The target is ribonuclease VapC from unclassified Chloroflexota.

Target sequence: MLYLDASAITKLVIDEPETAGLQDAVRGHDLVSSRVAVVEVVKAVSRANPDADPTRVLALLAFIELDAELAALAGATGDPGLRALDAIHVASALRLGPDVRSFVTYDARQSSAAHSAGLHVETPGAPRP

Starting minibinder sequence: DERRERLRELERELRRLEREYRENKEDFVDIVKNFGEAVEGGDEEDREAFRLIMEVFTLSFRSFRREIESIRREIEELR

This is the structural model for those sequences.
């Protein structure tokens, strides 16, 4: 399965240069995220294109709920000063364990936090160094 | 020379943390506004999830404040 943060989900809703590469990368995989991503994606899509509807894309994912164990893991995850939603995404992916092939994000903070936590980070369709 | 370089590093880090703190606060407002509304009509499980998200934010804000305060103290010591 692939874990997608809000930045990745938003690129499936809003057509951007990376979207075609992202669509290819997710094809045939189970997609998962945190329930908090729904709030983030709805807000991001509304700001970028108020006429776009994220519902069809959001229906393609399974969403992890927060429980006390996950909240504790999120509180312990990352460097000092990690944003709360970034910590929740990284903790959610860590809890899923080895079934997560890749953590997919286009946010540099999220990418750094996920990498530091030992997750395999991908940014499909982005230029390679 | 080395003192000035350290001071510049700390000032850059402080600006970064202050920006991240503001963004964390924007995220908090968004979650309270949008997730809070969604759970008012929801069940007990939804309300518990919201409470737990708020706990993660509490810890995150505390962590930011500690780090920012620590960097500000180090800057004052070097000036």
């Amino acid at each position: 399965m692939l874990y997608l943060d809000a930045s990745a989900i938003t690129k499936l809703v809003i057509d951007e240069p990376e979207t075609a590469g992202l669509q290819d990368a997710v094809r045939g995989h189970d997609l998962v995220s945190s329930r908090v991503a729904v709030v983030e994606v709805v807000k991001a899509v509304s700001r970028a294109n108020p006429d776009a509807d994220p519902t069809r894309v959001l229906a393609l994912l399974a969403f992890i709920e927060l429980d006390a164990e996950l909240a504790a893991l999120a509180g312990a995850t990352g460097d000092p000063g990690l944003r709360a939603l970034d910590a929740i995404h990284v903790a959610s992916a860590l809890r899923l364990g080895p079934d997560v092939r890749s953590f997919v994000t286009y946010d540099a903070r999220q990418s750094s936090a996920a990498h530091s936590a030992g997750l395999h980070v991908e940014t499909p369709g982005a230029p390679r160094p | 020379d080395e003192r000035r370089e350290r001071l510049r590093e700390l000032e850059r880090e402080l600006r970064r943390l202050e920006r991240e703190y503001r963004e964390n606060k924007e995220d908090f407002v968004d979650i309270v506004k949008n997730f809070g509304e969604a759970v008012e009509g929801g069940d007990e499980e939804d309300r518990e999830a919201f409470r737990l998200i708020m706990e993660v934010f509490t810890l995150s804000f505390r962590s930011f404040r500690r780090e920012i305060e620590s960097i500000r103290r180090e800057i004052e010591e070097l000036r």

All structures and effects described here are predictions from a model, untested by experiment.

What happens when the starting binder, the first template, receives p.Glu20Arg and p.Asp46His? Predicted binding is reduced. Binder Glu20 and Asp46 form salt bridges with target Arg109 and Arg35, respectively, whereas Arg20 only grazes the target and His46 finds no lasting partner. The bridge from binder Glu23 to target Arg83 also disappears. Removing acids from an arginine-rich interface is the likely cost.

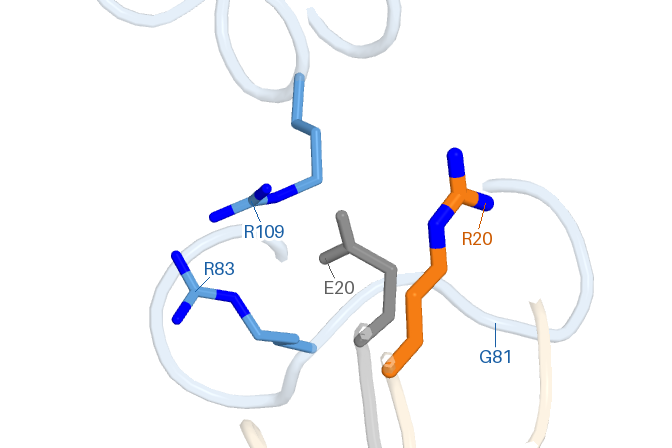
Binder p.Glu20Arg near target Gly81, Arg83 and Arg109, with the old side chain gray, the new one orange and target residues blue. Dashes in these pictures mark polar contacts in a single prediction; a bond that most other predictions lack is treated as absent in the text.

How does a mutant with p.Asp30Arg and p.Ile31Val in the first helix fare? The calculation strongly disfavors it. Arg30 gives up the salt bridge from Asp30 to target Lys43 and brings positive charge near target Arg47. Val31, a carbon smaller than isoleucine, keeps target Leu85 but loses Val39. Repulsion and looser packing may both contribute.

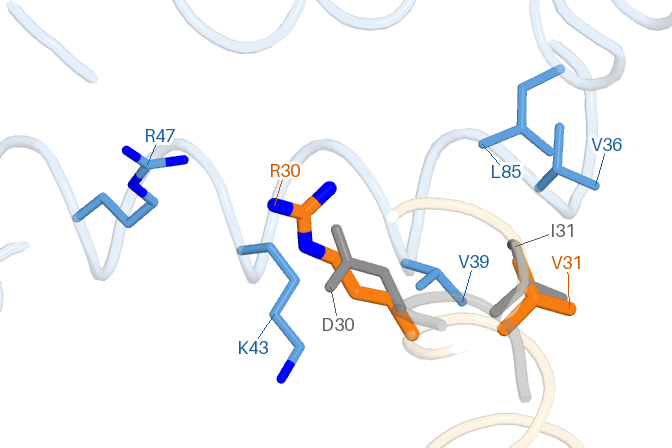
Binder p.Asp30Arg and p.Ile31Val with target Val36, Val39, Lys43, Arg47 and Leu85.

What do p.Val56Trp and p.Phe57Leu do in the second helix? They are predicted to be highly deleterious. In the template, Val56 nestles among target Ala71, Ala74, Ala84 and Ile88, and Phe57 covers target Ala84 and Leu85. The mutant cannot be placed reliably, so its contacts are unknown. Tryptophan may overfill the valine's niche, while leucine may cover less than the ring does.

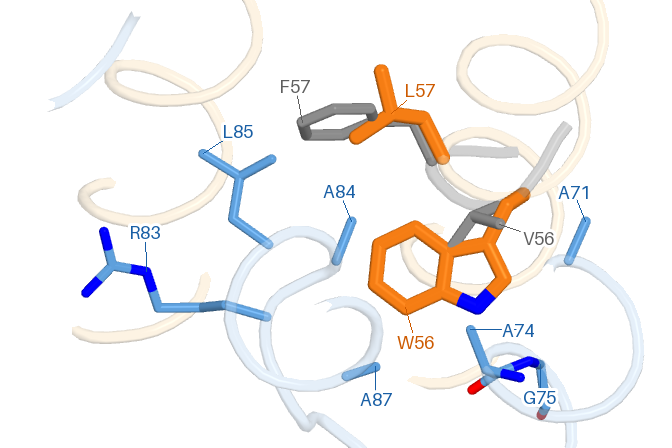
Binder p.Val56Trp and p.Phe57Leu, laid onto the template's pose, near target Ala71, Ala74, Ala84 and Leu85.

How does the calculation judge p.Asp27Glu with p.Ser63Met? This pair is heavily disfavored. Binder Asp27 pairs with target Arg83 and rests against Leu85, while binder Ser63 hydrogen-bonds to the backbone of target Gly81. Glutamate moves the charge outward and methionine lacks a hydroxyl, but without a dependable model of the complex, neither can be singled out.

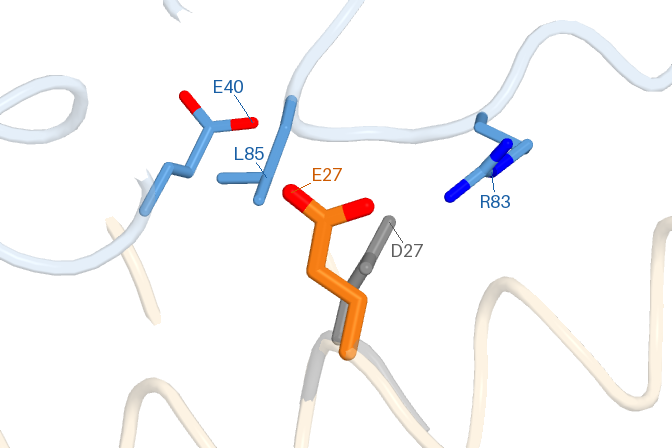
Binder p.Asp27Glu, superimposed on the template's pose, with target Glu40, Arg83 and Leu85.

What follows from p.Val56Tyr and p.Ser63Asn? Predicted binding is greatly reduced, and the mutant's position on the target is uncertain. Like tryptophan, tyrosine puts a large ring where valine fits among target alanines, which suggests limited room. Asn63 might also disturb the serine's hydrogen bond to target Gly81.

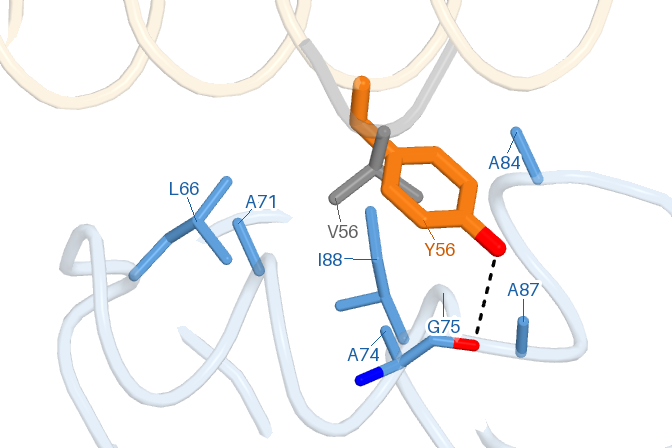
Binder p.Val56Tyr among target Ala71, Ala74, Ala84 and Ile88.

What if glutamine enters both helices, through p.Glu23Gln and p.Phe64Gln? The effect is predicted to be severely deleterious. Template Glu23 forms salt bridges with target Arg83 and Arg109, and template Phe64 lies across the target loop at Gly81, Leu82 and Arg83. A charge and a broad nonpolar surface vanish together, and no trustworthy bound arrangement emerges to show which matters.

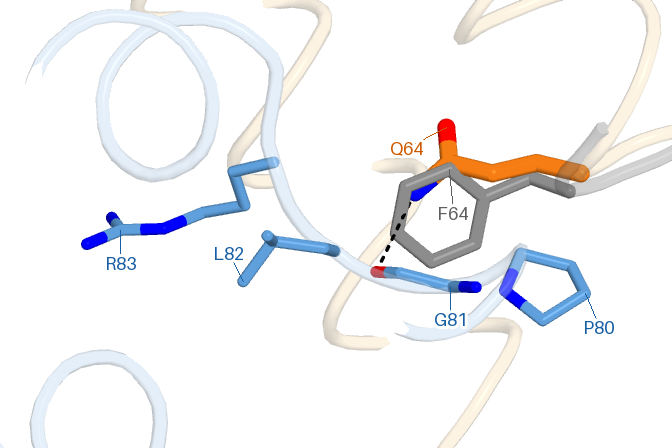
Binder p.Phe64Gln beside target Pro80, Gly81, Leu82 and Arg83.

Where do p.Glu23Lys and p.Phe57Ser lead? They too are strongly disfavored by the calculation, which settles on no clear complex. Lys23 reverses the charge facing target Arg83 and Arg109, and Ser57 removes the ring that covers target Ala84 and Leu85. A small polar side chain is probably a poor match for that hydrophobic patch.

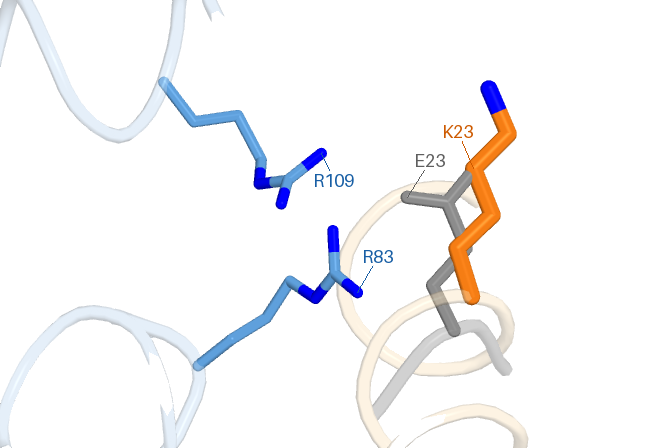
Binder p.Glu23Lys, overlaid on the template's pose, with target Arg83 and Arg109.

What is the effect of p.Glu23Leu with p.Asn34Tyr? Predicted binding is improved, and this mutant becomes the template. Leu23 loses the glutamate's salt bridges but still leans on target Arg83, and Tyr34 meets target Val39 as asparagine does. Hydrogen bonds from binder Ser60 and Ser63 to target Leu82 and Gly81 also drop out. The contacts do not readily explain the gain, though an aromatic ring may cover the nonpolar valine better than an amide.

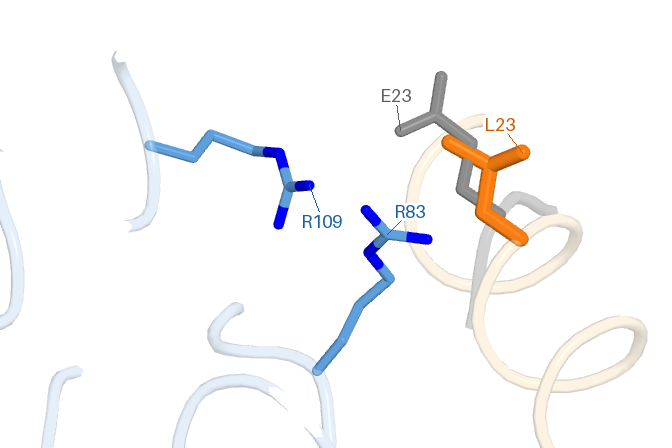
Binder p.Glu23Leu alongside target Arg83 and Arg109.

How does this template respond to p.Glu20Asn and p.Leu52Ile? The pair is predicted to be deleterious. Template Glu20 now bridges to both target Arg83 and Arg109, and Asn20 trades this for a hydrogen bond to the backbone of target Gly81. Ile52 keeps the leucine's target neighbors, Leu66, Asp67, Ala68 and Ala71, so the lost charge is the likelier cause.

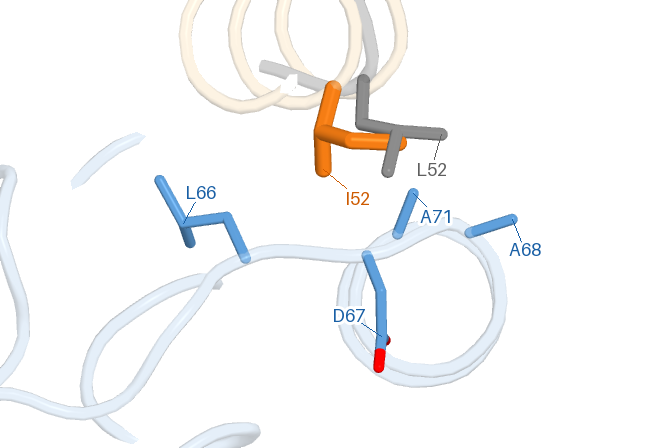
Binder p.Leu52Ile against target Leu66, Asp67, Ala68 and Ala71.

What comes of p.Ile53Met and p.Ser63Phe? Predicted binding falls sharply. Met53 retains the isoleucine's contacts with target Val36 and Leu66. Phe63 lies against target Pro80 and Gly81, replacing the hydrogen bond that Ser63 makes to the Pro80 backbone in this template. Binder Phe35 and Phe64 lose touch with target Val39 and Leu82, respectively, suggesting that the new side chains disturb the wider fit.

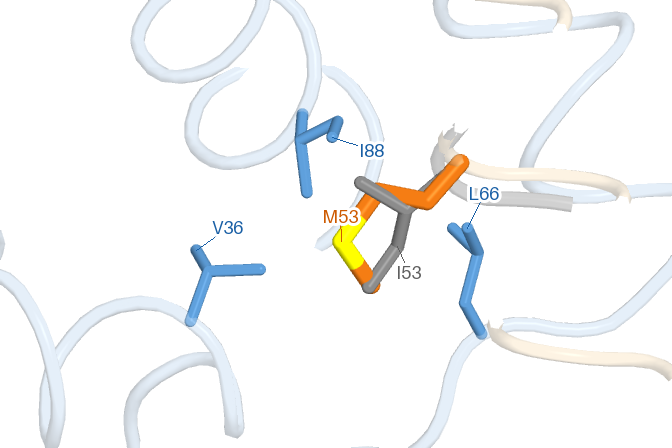
Binder p.Ile53Met with target Val36, Leu66 and Ile88.

How do p.Leu23Met and p.Asp27Leu compare with the template? They are heavily disfavored, and the modelled complex is unreliable. Both template residues touch target Arg83, Asp27 through a salt bridge that leucine cannot form. Since methionine keeps position 23 nonpolar, losing the aspartate seems the more disruptive substitution.

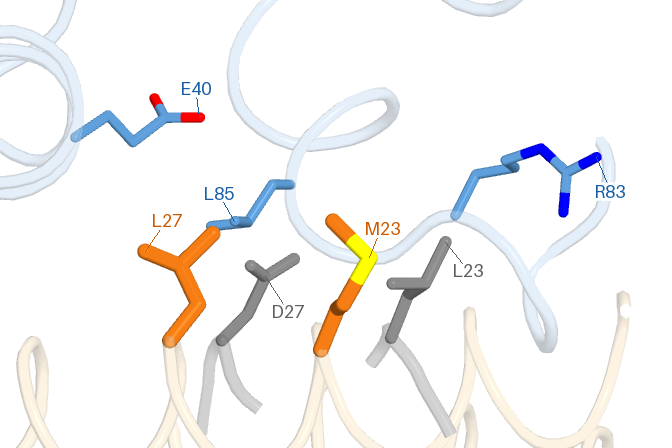
Binder p.Asp27Leu and p.Leu23Met near target Glu40, Arg83 and Leu85.

What about p.Asp30Tyr together with p.Ser60Ile? This mutant is predicted to be highly deleterious and has no well-defined placement. Tyrosine removes the charge that pairs with target Lys43. Binder Ser60 sits against target Ala84, where a bulkier, branched isoleucine could push the helix away.

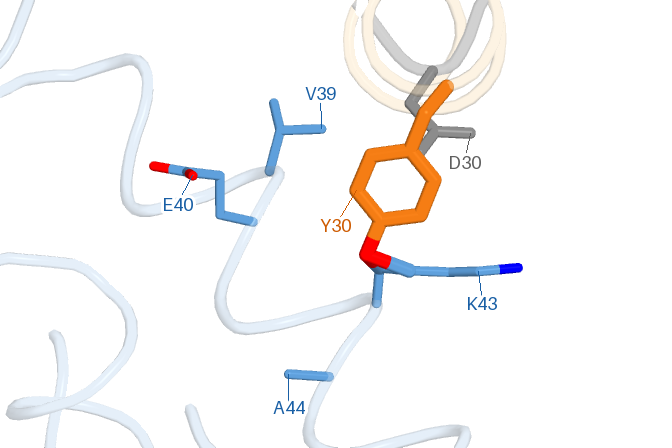
Binder p.Asp30Tyr with target Val39, Glu40, Lys43 and Ala44.

What changes with p.Leu17Ile and p.Asp30Glu? Predicted binding is essentially unchanged, and the template is kept. Either side chain at binder position 17 only brushes target Gly81. Glu30 stays against target Lys43 without the aspartate's salt bridge, which suggests that this bridge is dispensable. Elsewhere, binder Ser60 regains its hydrogen bond to target Leu82, while binder Phe35 leaves target Val39.

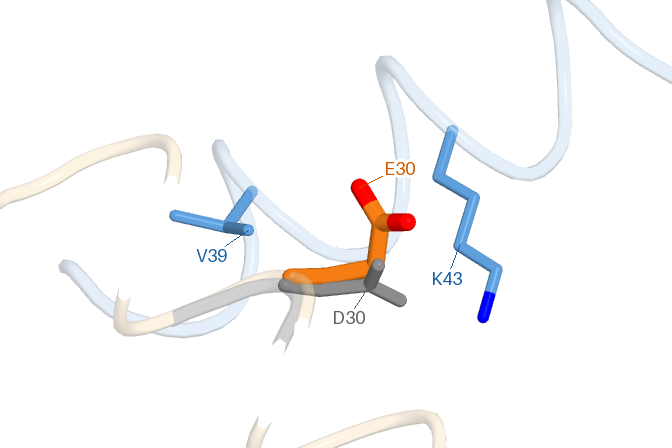
Binder p.Asp30Glu beside target Val39 and Lys43.

What does the calculation make of p.Glu20Gly and p.Phe57Tyr? It strongly disfavors them and cannot position the mutant with any certainty. Glycine removes the acid that pairs with target Arg83 and Arg109, and it tends to destabilize helices. Tyrosine adds a hydroxyl to the ring covering target Ala84 and Leu85, a nonpolar spot where that group may find no partner. Either could be responsible.

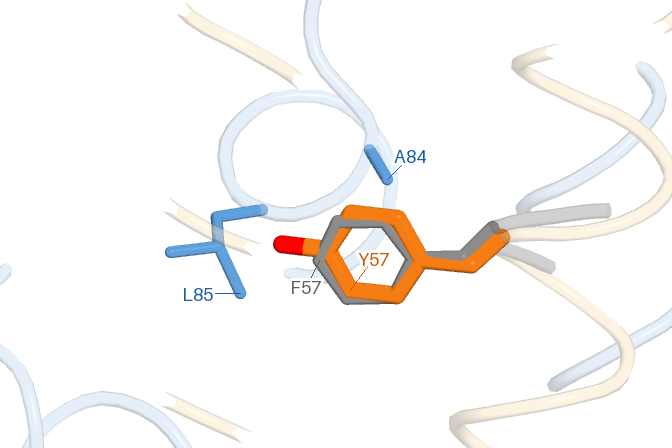
Binder p.Phe57Tyr with target Ala84 and Leu85.

How does a mutant carrying p.Leu52Asn and p.Ser63Arg fare? It is favored by the calculation and becomes the template. Asn52 loses target Ala71 but stays against Leu66, Asp67 and Ala68, adding a hydrogen bond to the Leu66 backbone. Where Ser63 bonds to the backbone of target Pro80, Arg63 rests on that proline and hydrogen-bonds to the backbone of target Gly75, Thr77 and Gly78. Binder Leu59 also comes to touch target Gly75. Arginine's long reach and hydrogen-bond donors plausibly suit exposed carbonyls, although neither substitution is tested alone.

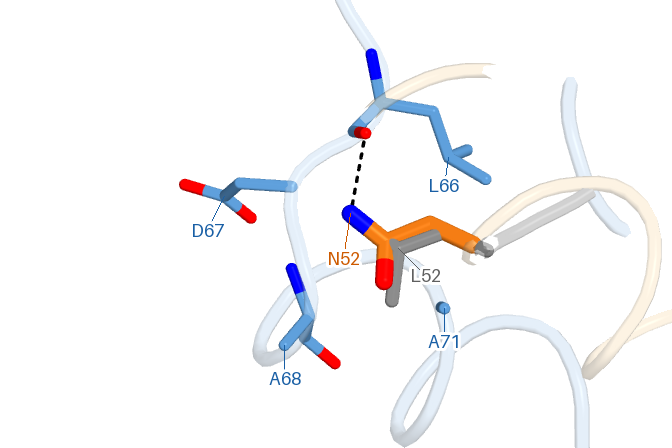
Binder p.Leu52Asn with target Leu66, Asp67, Ala68 and Ala71.

What results from adding p.Ile31Leu and p.Ser60Val? Predicted binding is reduced. Template Ile31 touches target Val36, Val39 and Leu85, but the differently branched leucine misses Val36. Val60 keeps the serine's contact with target Ala84 and adds Arg83, while binder Phe64 loses target Leu82. Less complete packing at position 31 or crowding at position 60 could account for the drop.

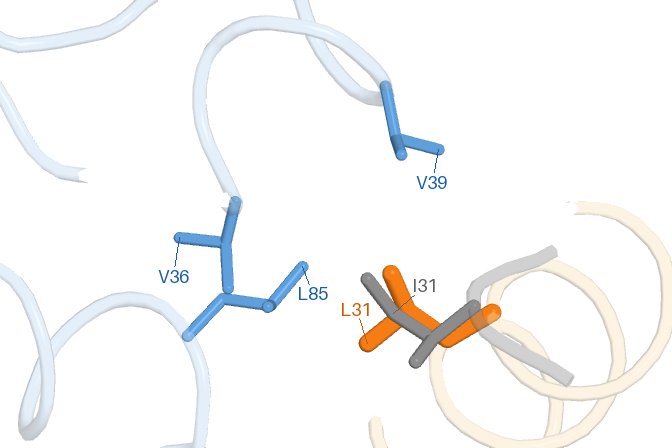
Binder p.Ile31Leu near target Val36, Val39 and Leu85.

How do p.Leu23Gln and p.Tyr34Phe affect the template? They are predicted to be roughly neutral and are not carried forward. Gln23 lies along target Arg83 just as leucine does, and Phe34 preserves the contact with target Val39. The tyrosine hydroxyl therefore seems to add little.

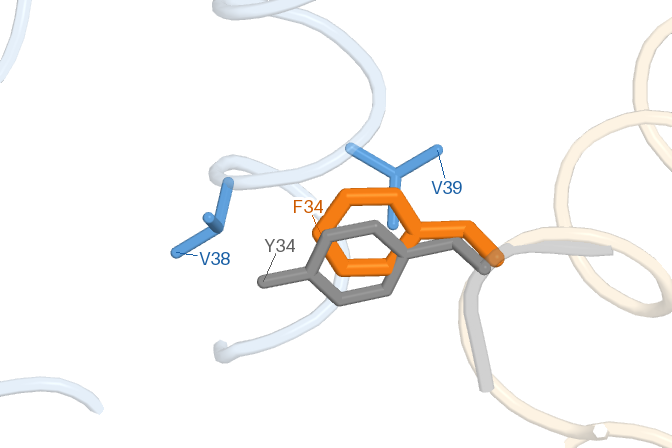
Binder p.Tyr34Phe beside target Val38 and Val39.

What happens when p.Asp30Glu is paired with p.Phe57Leu? Predicted binding is greatly reduced. Glu30 again touches target Lys43 without a salt bridge, and Leu57 holds on to target Ala84 but no longer reaches Leu85. An extra hydrogen bond from binder Arg63 to the backbone of target Asp79 does not compensate. Because Glu30 is tolerated in an earlier mutant, losing the phenylalanine ring is the probable cause.

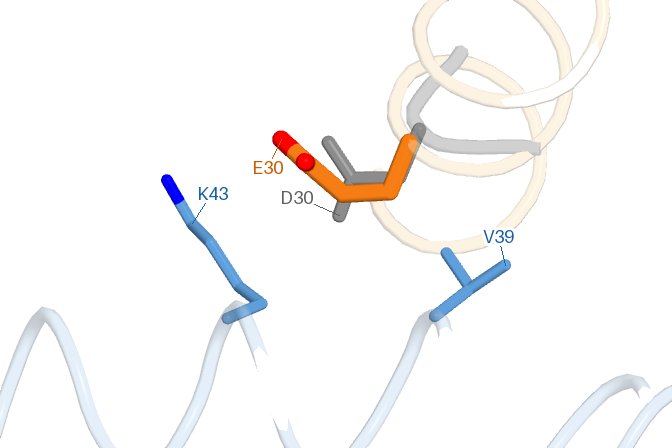
Binder p.Asp30Glu near target Val39 and Lys43.

What is the outcome of p.Leu23Arg with p.Tyr34Phe? Predicted binding is about unchanged, so the template stays. Arg23 rests against target Arg83 in place of leucine, despite the shared positive charge, and Phe34 still meets target Val39. With leucine, glutamine and arginine all accepted, position 23 appears to depend little on charge. This points to Phe64 and Phe57 as the costlier losses in the earlier mutants containing p.Glu23Gln and p.Glu23Lys.

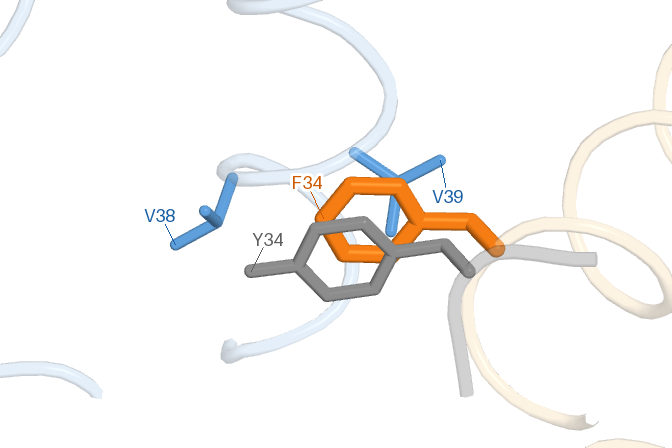
Binder p.Tyr34Phe with target Val38 and Val39.

The best design overall carries p.Glu23Leu, p.Asn34Tyr, p.Leu52Asn and p.Ser63Arg. Its predicted binding is greatly improved over the starting binder, and its interface is modelled with confidence.

Final minibinder sequence: DERRERLRELERELRRLEREYRLNKEDFVDIVKYFGEAVEGGDEEDREAFRNIMEVFTLSFRRFRREIESIRREIEELR

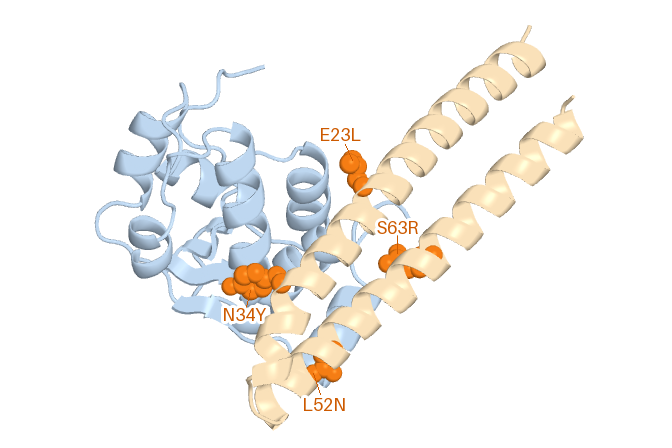
The whole final complex, with the target pale blue, the binder pale orange and the side chains that differ from the start as orange spheres.

For this target, the predictions favor a closely fitted nonpolar center: binder Phe57 over target Ala84 and Leu85, a compact Val56 among the target's alanines and Ile88, and binder Ile31 and Ile53 against target Val36 and its neighbors. They also favor keeping binder Ser60 small and Phe64 across the target loop at Gly81 to Arg83. Around this center, the preferred binder acids are Glu20 and Asp27 facing target Arg83, with Glu20 also reaching Arg109, Asp46 facing target Arg35, and either aspartate or glutamate at position 30 beside target Lys43.

The predicted gains come in pairs, so individual credit remains uncertain. They support an aromatic ring at binder position 34, with considerable freedom at position 23, and hydrogen bonding from Asn52 and Arg63 to the target backbone. The calculations argue against large rings at binder position 56, replacing Phe57, branched side chains at 60, a polar residue at 64, altering Asp27, and removing or reversing the negative charge at positions 20 and 30.